# Mutational analysis of a minibinder against a putative restriction endonuclease domain

The target was a putative restriction endonuclease domain-containing protein from Bacillales.

Target sequence: MSQRDLAFVHLLTELNYFARENQSGTVLPRTLVSIEEKEVAVIPDIVFVKRARSGIIQINRICGVPDLVVEIVSNPSHRDKLLGKKKETYARCTVPEYWVADPFEKTVRKYMLVGGTYQETDNSRLFPDLQVQLLDSGKG

Starting binder sequence: DDDDEDEDEDEKEYRKRKGFKVSEKFTSIMTFIMSFQQGFYNEYHYEEFEKIFKKLPKKLRKIIDKILNSKNSPFSRSSYRELIKIFSEASQ

A model of the two together, with the target as the first chain:
């Protein structure tokens, strides 16, 4: 099991556990997100939708803007895309929080949308005080 | 322009692949389990899950069946850590 796969399961599990304990919303992995007014369709690694906004969740897709998108780095060129064009796309779609998890650098970069641009932050408003340790593949 | 099609391109890629790459077998399993246990059935998640599930060792299939049928404790951290350990060992 790769470092990317381990990071995916760890993040998905921790986010889902937090959301369940706080009844704050729904955490869904690899679900098509369709934002019609922006002509955007993506499959993020993990999304979160607040409980009050659960109406955007349909059978096979999310029809609207998730409250959080999490993307996981697979390799260095993918990291450049996630921190570049993909980040710009999510900002244009007004996704309130965007996280980039890098299992190779062992970091989770958290961005909060402020005034139309992402600002990096230590602490999520959606998942306050949550720390996710990215571990080495299978042996760590 | 070309950028107008980027996100529609992602949807087309989703359908063209007809499931996950072999190297992402574990993520396909976890994707279906986590969605389904929350009451969100996704037919693309199920299709890829089923292809992989059929080819898994019997021991692993029984564990996944137990997780899918558990209504009292569906998202235990210990259950997912055990599944990670077993699946990682089986892939070696």
């Amino acid at each position: 099991m790769s470092q990317r796969d381990l990071a995916f399961v760890h993040l998905l599990t921790e986010l889902n556990y937090f959301a369940r304990e706080n009844q704050s919303g729904t955490v869904l992995p690899r679900t098509l997100v369709s934002i019609e007014e922006k002509e955007v369709a993506v499959i993020p690694d993990i999304v979160f939708v607040k409980r009050a906004r659960s109406g955007i969740i349909q059978i096979n897709r999310i029809c609207g803007v998730p409250d959080l998108v999490v993307e996981i780095v697979s390799n260095p060129s993918h990291r450049d895309k996630l921190l570049g064009k993909k980040k710009e796309t999510y900002a244009r779609c007004t996704v309130p929080e965007y996280w980039v998890a890098d299992p190779f650098e062992k970091t989770v970069r958290k961005y909060m949308l402020v005034g139309g641009t992402y600002q990096e932050t230590d602490n999520s408003r959606l998942f306050p005080d949550l720390q996710v340790q990215l571990l080495d593949s299978g042996k760590g | 322009d070309d950028d107008d099609e980027d996100e529609d391109e992602d949807e087309k890629e989703y359908r063209k692949r007809k499931g996950f790459k072999v190297s992402e077998k574990f993520t396909s399993i976890m994707t279906f389990i986590m969605s389904f246990q929350q009451g969100f059935y996704n037919e693309y998640h199920y299709e890829e899950f089923e292809k992989i599930f059929k080819k898994l060792p019997k021991k692993l299939r029984k564990i996944i069946d137990k997780i899918l049928n558990s209504k009292n404790s569906p998202f235990s951290r210990s259950s997912y850590r055990e599944l990670i350990k077993i699946f990682s060992e089986a892939s070696q």

All structures were predicted, and the binding outcomes were computed from them rather than measured.

## 1. His45→Thr

His45→Thr, in binder helix 2, was predicted to be severely damaging. The histidine had hydrogen-bonded to the backbone of target Arg30. Threonine may be too short to reach it, although the variant could not be placed reliably on the target.

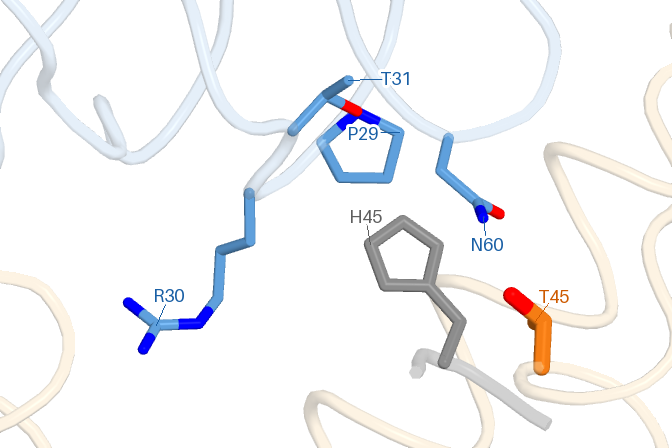
His45→Thr overlaid on the earlier pose, with the old side chain gray, the new one orange, and target Pro29, Arg30, Thr31 and Asn60 blue. These views use one predicted model apiece and draw its polar contacts as dashes; some don't hold up in repeat predictions, and the text doesn't count them.

## 2. Phe26→Gly, Met34→Leu, Arg77→Asp

Predicted affinity was much lower with Phe26→Gly and Met34→Leu in helix 1 and Arg77→Asp in helix 4. Phe26 had covered target Met1 and Val9, Met34 had met target Leu12, Asn16 and Pro29, and Arg77 had formed a salt bridge with target Glu14. No dependable pose emerged. Lost hydrophobic contact, a helix loosened by glycine and charge repulsion were all plausible causes.

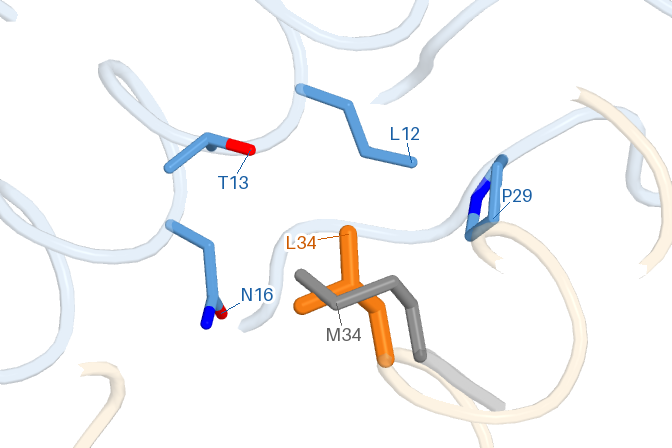
Met34→Leu beside target Leu12, Thr13, Asn16 and Pro29.

## 3. Ser35→Phe, Phe75→Thr, Ile84→Leu

Combining Ser35→Phe in helix 1, Phe75→Thr in a loop and Ile84→Leu in helix 4 was expected to reduce affinity sharply. Ile84 had rested against target Met1 and Val9, while the other two made only marginal contact. A bulky ring at position 35 might crowd target Leu28 and Pro29, but the variant's placement was too uncertain to tell.

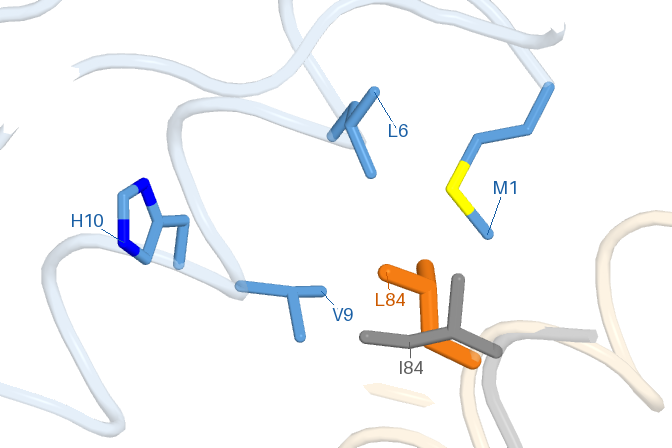
Ile84→Leu near target Met1, Leu6, Val9 and His10.

## 4. Glu7→Asp, Glu11→Leu, Tyr14→Leu

Glu7→Asp, Glu11→Leu and Tyr14→Leu, all in the binder's N-terminal loop, were together predicted to be damaging. Only Tyr14 had made a consistent contact, with target Ile43. The new binding mode was unresolved, leaving the cause open.

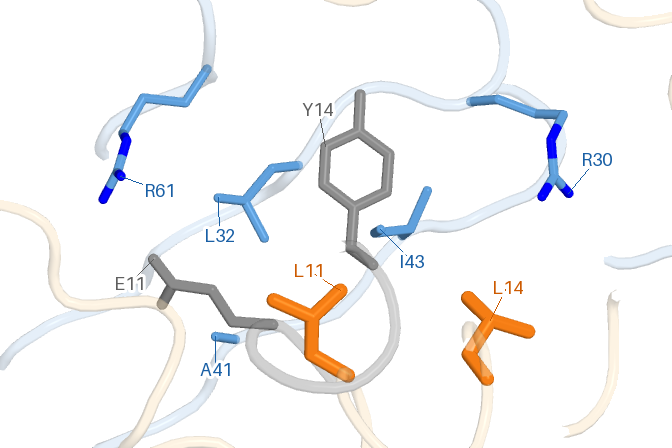
Tyr14→Leu and Glu11→Leu overlaid on the earlier pose, with target Arg30, Leu32, Ala41, Ile43 and Arg61.

## 5. Asp10→Leu, His45→Tyr, Ile84→Phe

The modelled interface deteriorated with the loop mutation Asp10→Leu plus His45→Tyr and Ile84→Phe. Asp10 had only grazed target Ile43. The larger rings may have fitted poorly where His45 met target Arg30 and Ile84 met target Met1 and Val9, though no reliable complex was available to confirm this.

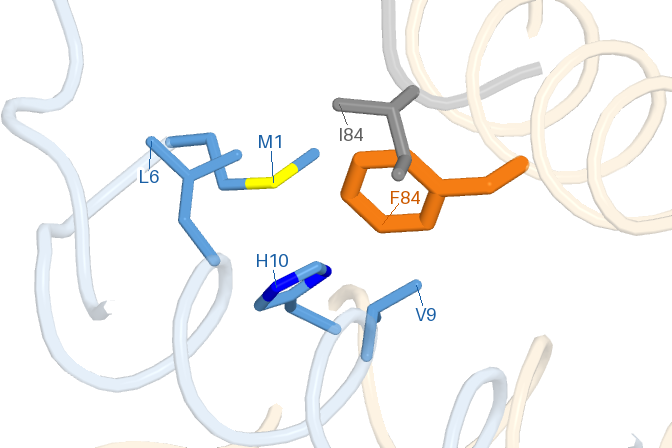
Ile84→Phe near target Met1, Leu6, Val9 and His10.

## 6. Glu7→Leu, Arg77→Glu, Ile84→Asn

The variant carrying Glu7→Leu, Arg77→Glu and Ile84→Asn had far lower predicted affinity, so the starting sequence remained the best design so far. The variant's contacts could not be established. An acid facing target Glu14 and a polar amide facing hydrophobic target Met1 and Val9 could each have been unfavorable.

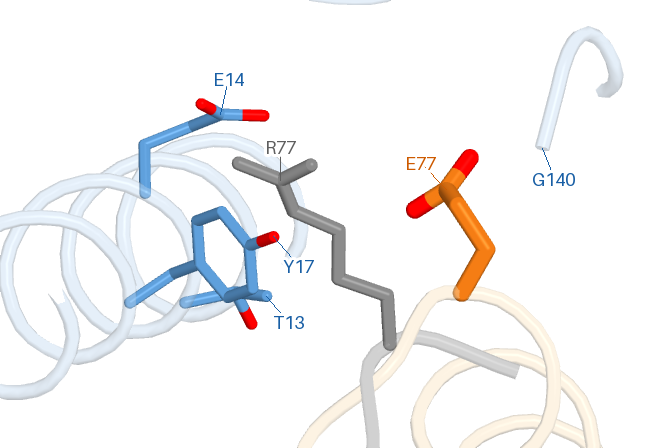
Arg77→Glu with target Thr13, Glu14 and Tyr17.

## 7. Asp6→Glu, Met30→Val, Lys71→Pro

Met30→Val in helix 1, with the loop mutations Asp6→Glu and Lys71→Pro, was predicted to be advantageous, and all three were carried forward. Met30 had contacted target Val9, whereas valine met both Phe8 and Val9. Neither loop position engaged the target consistently.

Elsewhere, binder Thr27 gained a hydrogen bond to target Asp5, and binder Tyr41 gained contact with target Ile59 and a backbone-to-backbone hydrogen bond with Asn60. The compact valine may have let the helix settle closer, but its contribution was not isolated.

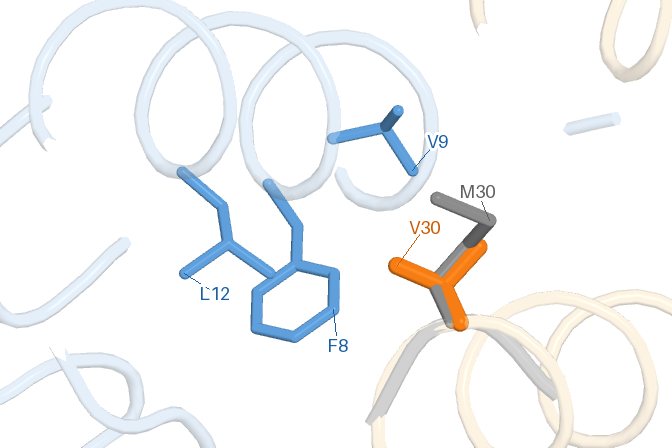
Met30→Val beside target Phe8, Val9 and Leu12.

## 8. Thr31→Ile, Arg77→Pro, Ser88→Glu

Adding Thr31→Ile in helix 1 and Arg77→Pro and Ser88→Glu in helix 4 was expected to enhance affinity, and this variant became the best design so far. Isoleucine kept threonine's contact with target Pro29 and also reached Phe8, a good match for a nonpolar side chain.

Pro77 gave up the salt bridge but lay against target Glu14 and Tyr17, and binder Ser76 now met that tyrosine too. Position 88 stayed at the fringe of target Met1, and binder Thr27 lost its hydrogen bond to target Asp5.

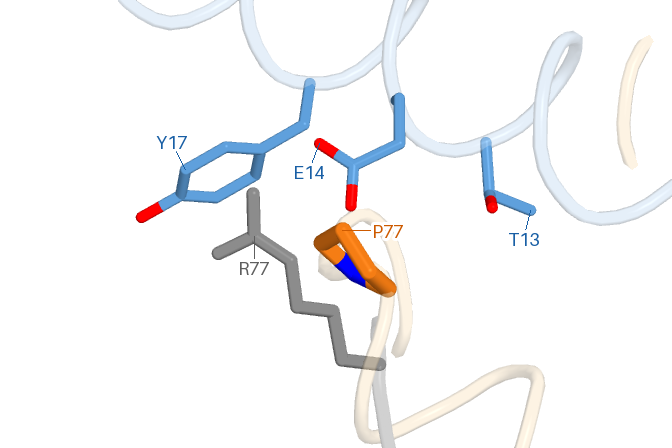
Arg77→Pro beside target Thr13, Glu14 and Tyr17.

## 9. Ser23→Asp, Tyr44→Asn, Pro77→Ser

Predicted affinity fell steeply with Ser23→Asp in helix 1, Tyr44→Asn in helix 2 and Pro77→Ser. Ser23 had hydrogen-bonded to target Asp5, which an aspartate would probably repel, and serine lacks the ring that Pro77 had set against target Glu14 and Tyr17. Tyr44 had no stable contact by this stage. Without a trustworthy pose, both explanations remained tentative.

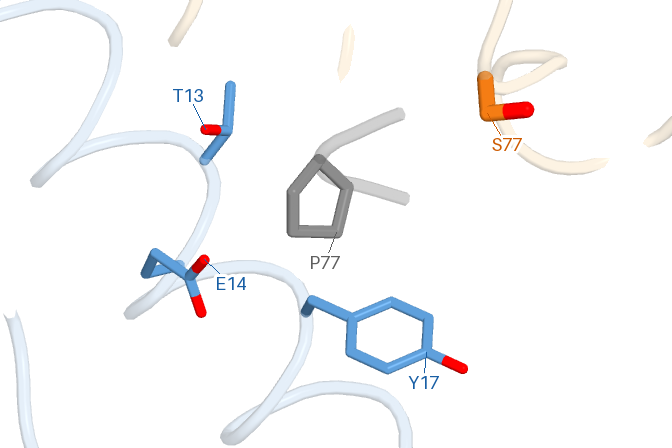
Pro77→Ser overlaid on the earlier pose, with target Thr13, Glu14 and Tyr17.

## 10. Met34→Val

The modelled interface improved greatly with Met34→Val alone, and the mutation was retained. Methionine had touched target Leu12, Thr13, Asn16 and Pro29, while valine kept only Leu12 and Asn16. However, binder Gln38 gained contact with target Arg20, and binder Tyr80 with target Leu6, although binder Pro77 lost target Tyr17. A shorter, less flexible side chain probably allowed the surrounding surfaces to fit more closely.

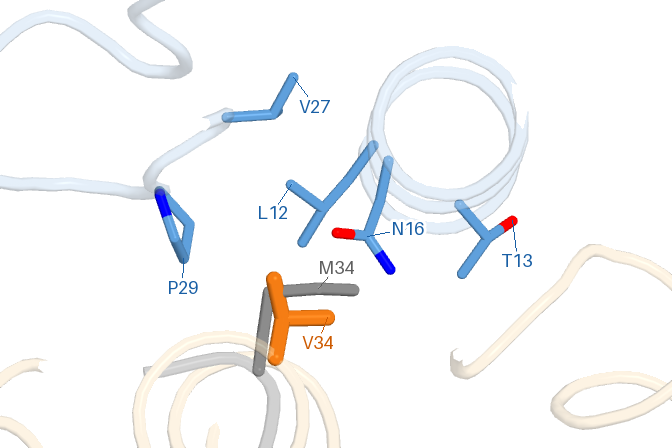
Met34→Val among target Leu12, Thr13, Asn16, Val27 and Pro29.

## 11. Ile31→Thr

The reversion Ile31→Thr was predicted to be highly damaging relative to the best design so far. Threonine held target Pro29 but lost Phe8, and the backbone of binder Phe75 no longer hydrogen-bonded to target Asn16. This variant isolated the value of Ile31, which likely came from spanning the two nonpolar target residues.

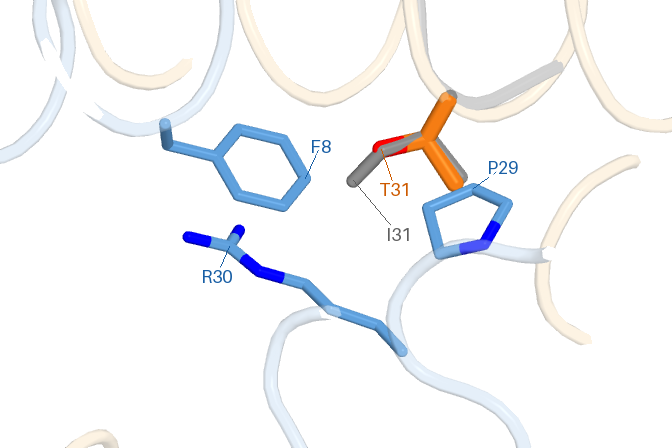
Ile31→Thr with target Phe8, Pro29 and Arg30.

## 12. Asp2→Asn, Tyr14→Leu, Phe26→Leu

With Asp2→Asn, Tyr14→Leu and Phe26→Leu, predicted affinity was lower. The two loop positions had no lasting contact before or after. Phe26 had covered target Met1 and Val9, but leucine only brushed Met1, and nearby binder Ser23 lost its hydrogen bond to the backbone of target Ser2. Loss of the Phe26 ring was the likeliest cause, though it was not tested alone.

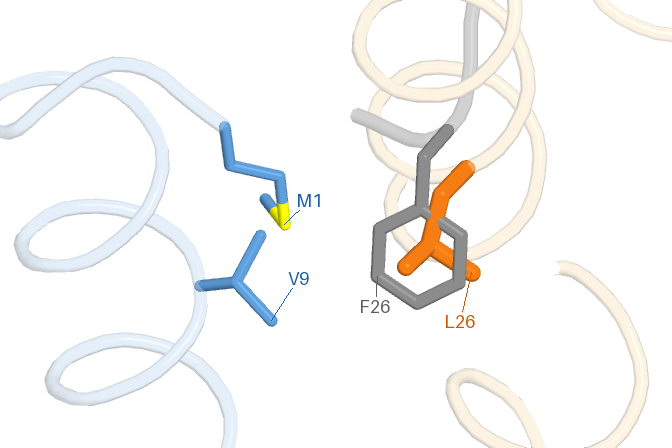
Phe26→Leu beside target Met1 and Val9.

## 13. Glu7→Asp, Phe40→Thr, Tyr80→Ala

The loop mutations Glu7→Asp and Phe40→Thr, with Tyr80→Ala in helix 4, were expected to reduce affinity. Phe40 had nestled among target Leu28, Thr31, Ile57 and Asn60. Tyr80 had lain along target Leu6, Val9, His10 and Thr13, hydrogen-bonding to His10. Their small replacements made only glancing contact and the binder shifted, suggesting that one or both rings anchored it. Position 7 remained unengaged.

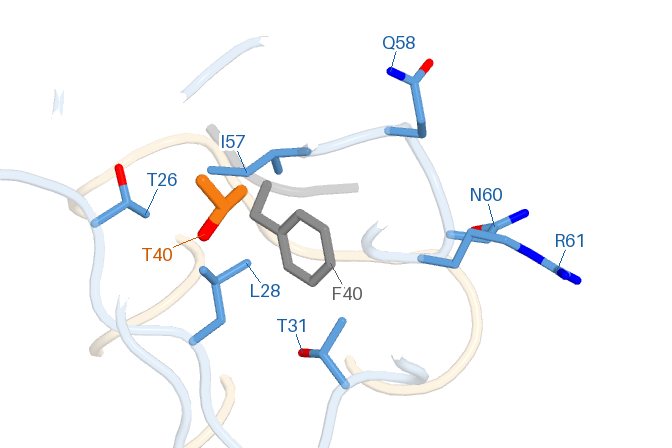
Phe40→Thr with target Thr26, Leu28, Thr31, Ile57 and Asn60.

## 14. Ser70→Asp

The modelled interface deteriorated markedly with the single loop mutation Ser70→Asp. Neither residue contacted the target consistently. Binder Gln38 lost contact with target Arg20 and binder Pro74 gained target Tyr17, but these changes did not explain so large an effect.

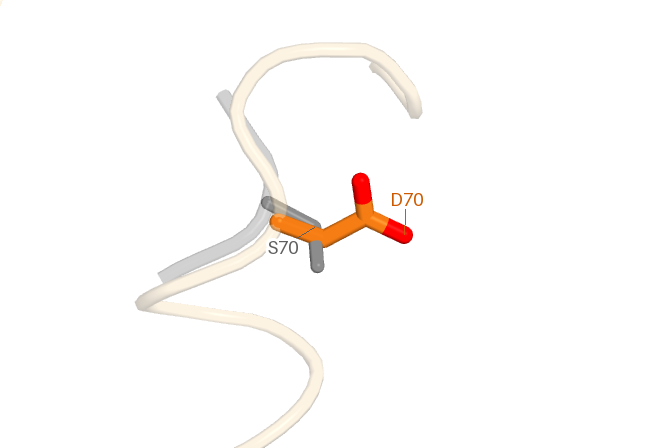
Ser70→Asp, with no target residue near enough to be drawn.

## 15. Glu11→Gln, Arg15→Glu, Val30→Phe

Glu11→Gln, Arg15→Glu and Val30→Phe were jointly predicted to be damaging. Loop positions 11 and 15 stayed disengaged. Phenylalanine added target Leu12 to valine's contact with Val9, yet binder Ser23 lost its interactions with target Met1 and Ser2 and its hydrogen bond to Asp5. The added bulk may have lifted that part of helix 1 away.

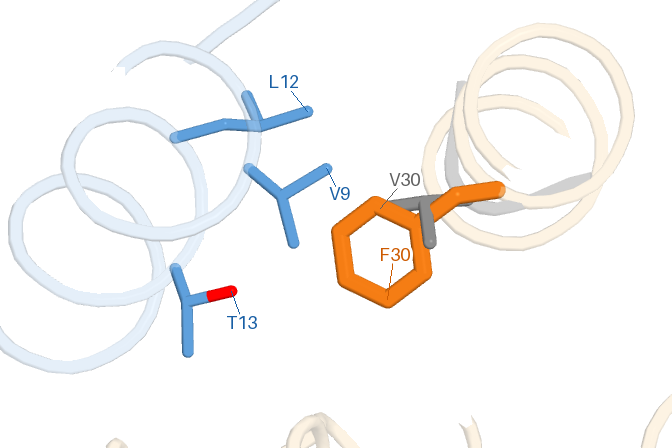
Val30→Phe beside target Val9, Leu12 and Thr13.

## 16. Gln38→Asn

Gln38→Asn in helix 1 was predicted to be tolerated, with essentially no change, and was not carried forward. Both amides hydrogen-bonded to the backbone of target Val27. Asparagine also bonded to target Asn16 and Arg20 and touched Thr26. These additions brought no clear gain, perhaps because polar groups must give up water to pair.

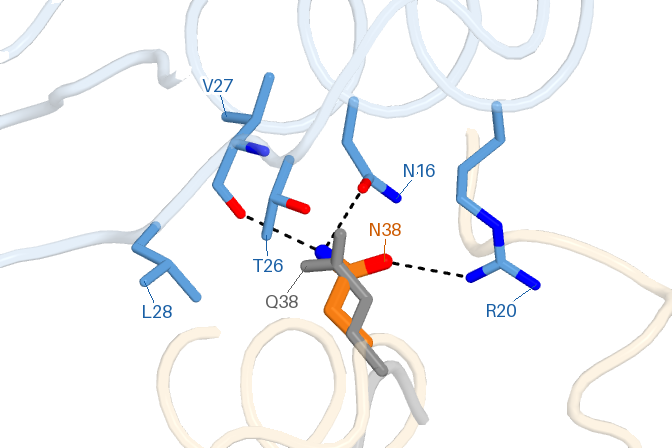
Gln38→Asn among target Asn16, Arg20, Thr26, Val27 and Leu28.

## 17. Glu43→Asp, Phe75→Tyr, Arg81→Tyr

Predicted affinity was much lower with Glu43→Asp in helix 2, Phe75→Tyr in a loop and Arg81→Tyr in helix 4. Asp43 preserved the interactions with target Asn60, and Tyr81 gained a hydrogen bond to target His10 and contact with Leu135. Tyr75, however, lost phenylalanine's contact with target Thr13 and its backbone hydrogen bond to Asn16. Binder Val30 and Val34 also lost target Val9 and Asn16, respectively. The added hydroxyl at position 75 may have displaced the loop, but the mutations were not separated.

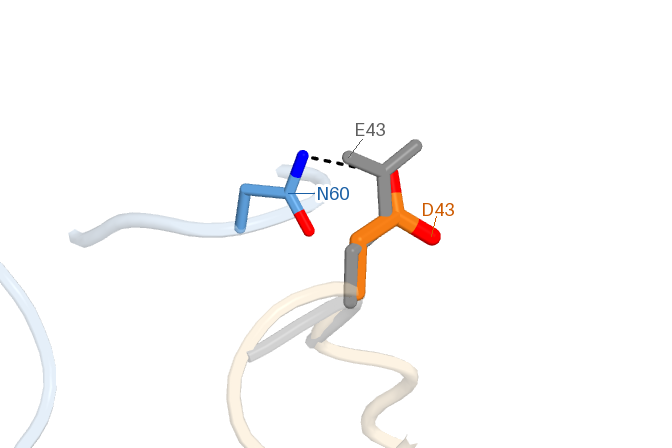
Glu43→Asp beside target Asn60.

## Final design and target preferences

Variant 10 was the best overall, with far higher predicted affinity than the start and a confidently modelled interface. It carried Asp6→Glu, Met30→Val, Thr31→Ile, Met34→Val, Lys71→Pro, Arg77→Pro and Ser88→Glu.

Final sequence: DDDDEEEDEDEKEYRKRKGFKVSEKFTSIVIFIVSFQQGFYNEYHYEEFEKIFKKLPKKLRKIIDKILNSPNSPFSPSSYRELIKIFEEASQ

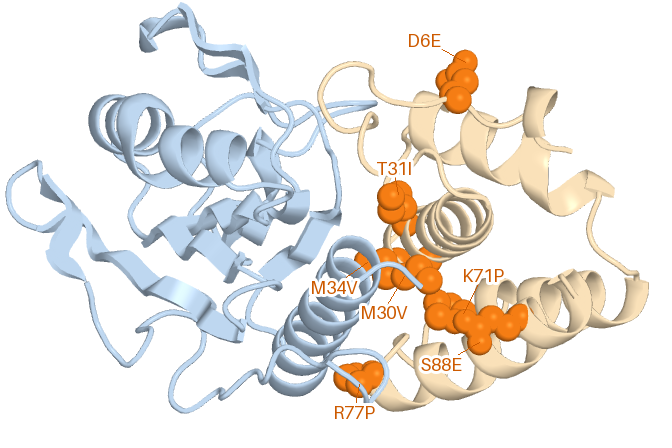
The final complex, with the target pale blue, the binder pale orange and side chains that differ from the start as orange spheres.

The predictions favored compact, branched hydrophobic residues on binder helix 1, facing target Phe8, Val9, Leu12 and Pro29. Single mutations supported Ile31 and Val34, while Val30 was supported only in combination. Around this core, they appeared to favor aromatic residues at binder Phe26, Phe40, Phe75 and Tyr80, and nonpolar ones at Pro77 and Ile84, although these were always changed alongside other positions.

The favored polar contacts joined binder Ser23 to target Ser2 and Asp5, either amide at binder position 38 to the backbone of target Val27, and binder His45 to the backbone of target Pro29 and Arg30. Binder Tyr41 through Glu43 held target Asn60.

The predictions disfavored threonine at binder positions 31 and 45 and aspartate at 70. Less directly, they argued against smaller replacements for the interface aromatics, a bulky ring at position 30, and acids at 23 or 77, opposite target Asp5 and Glu14.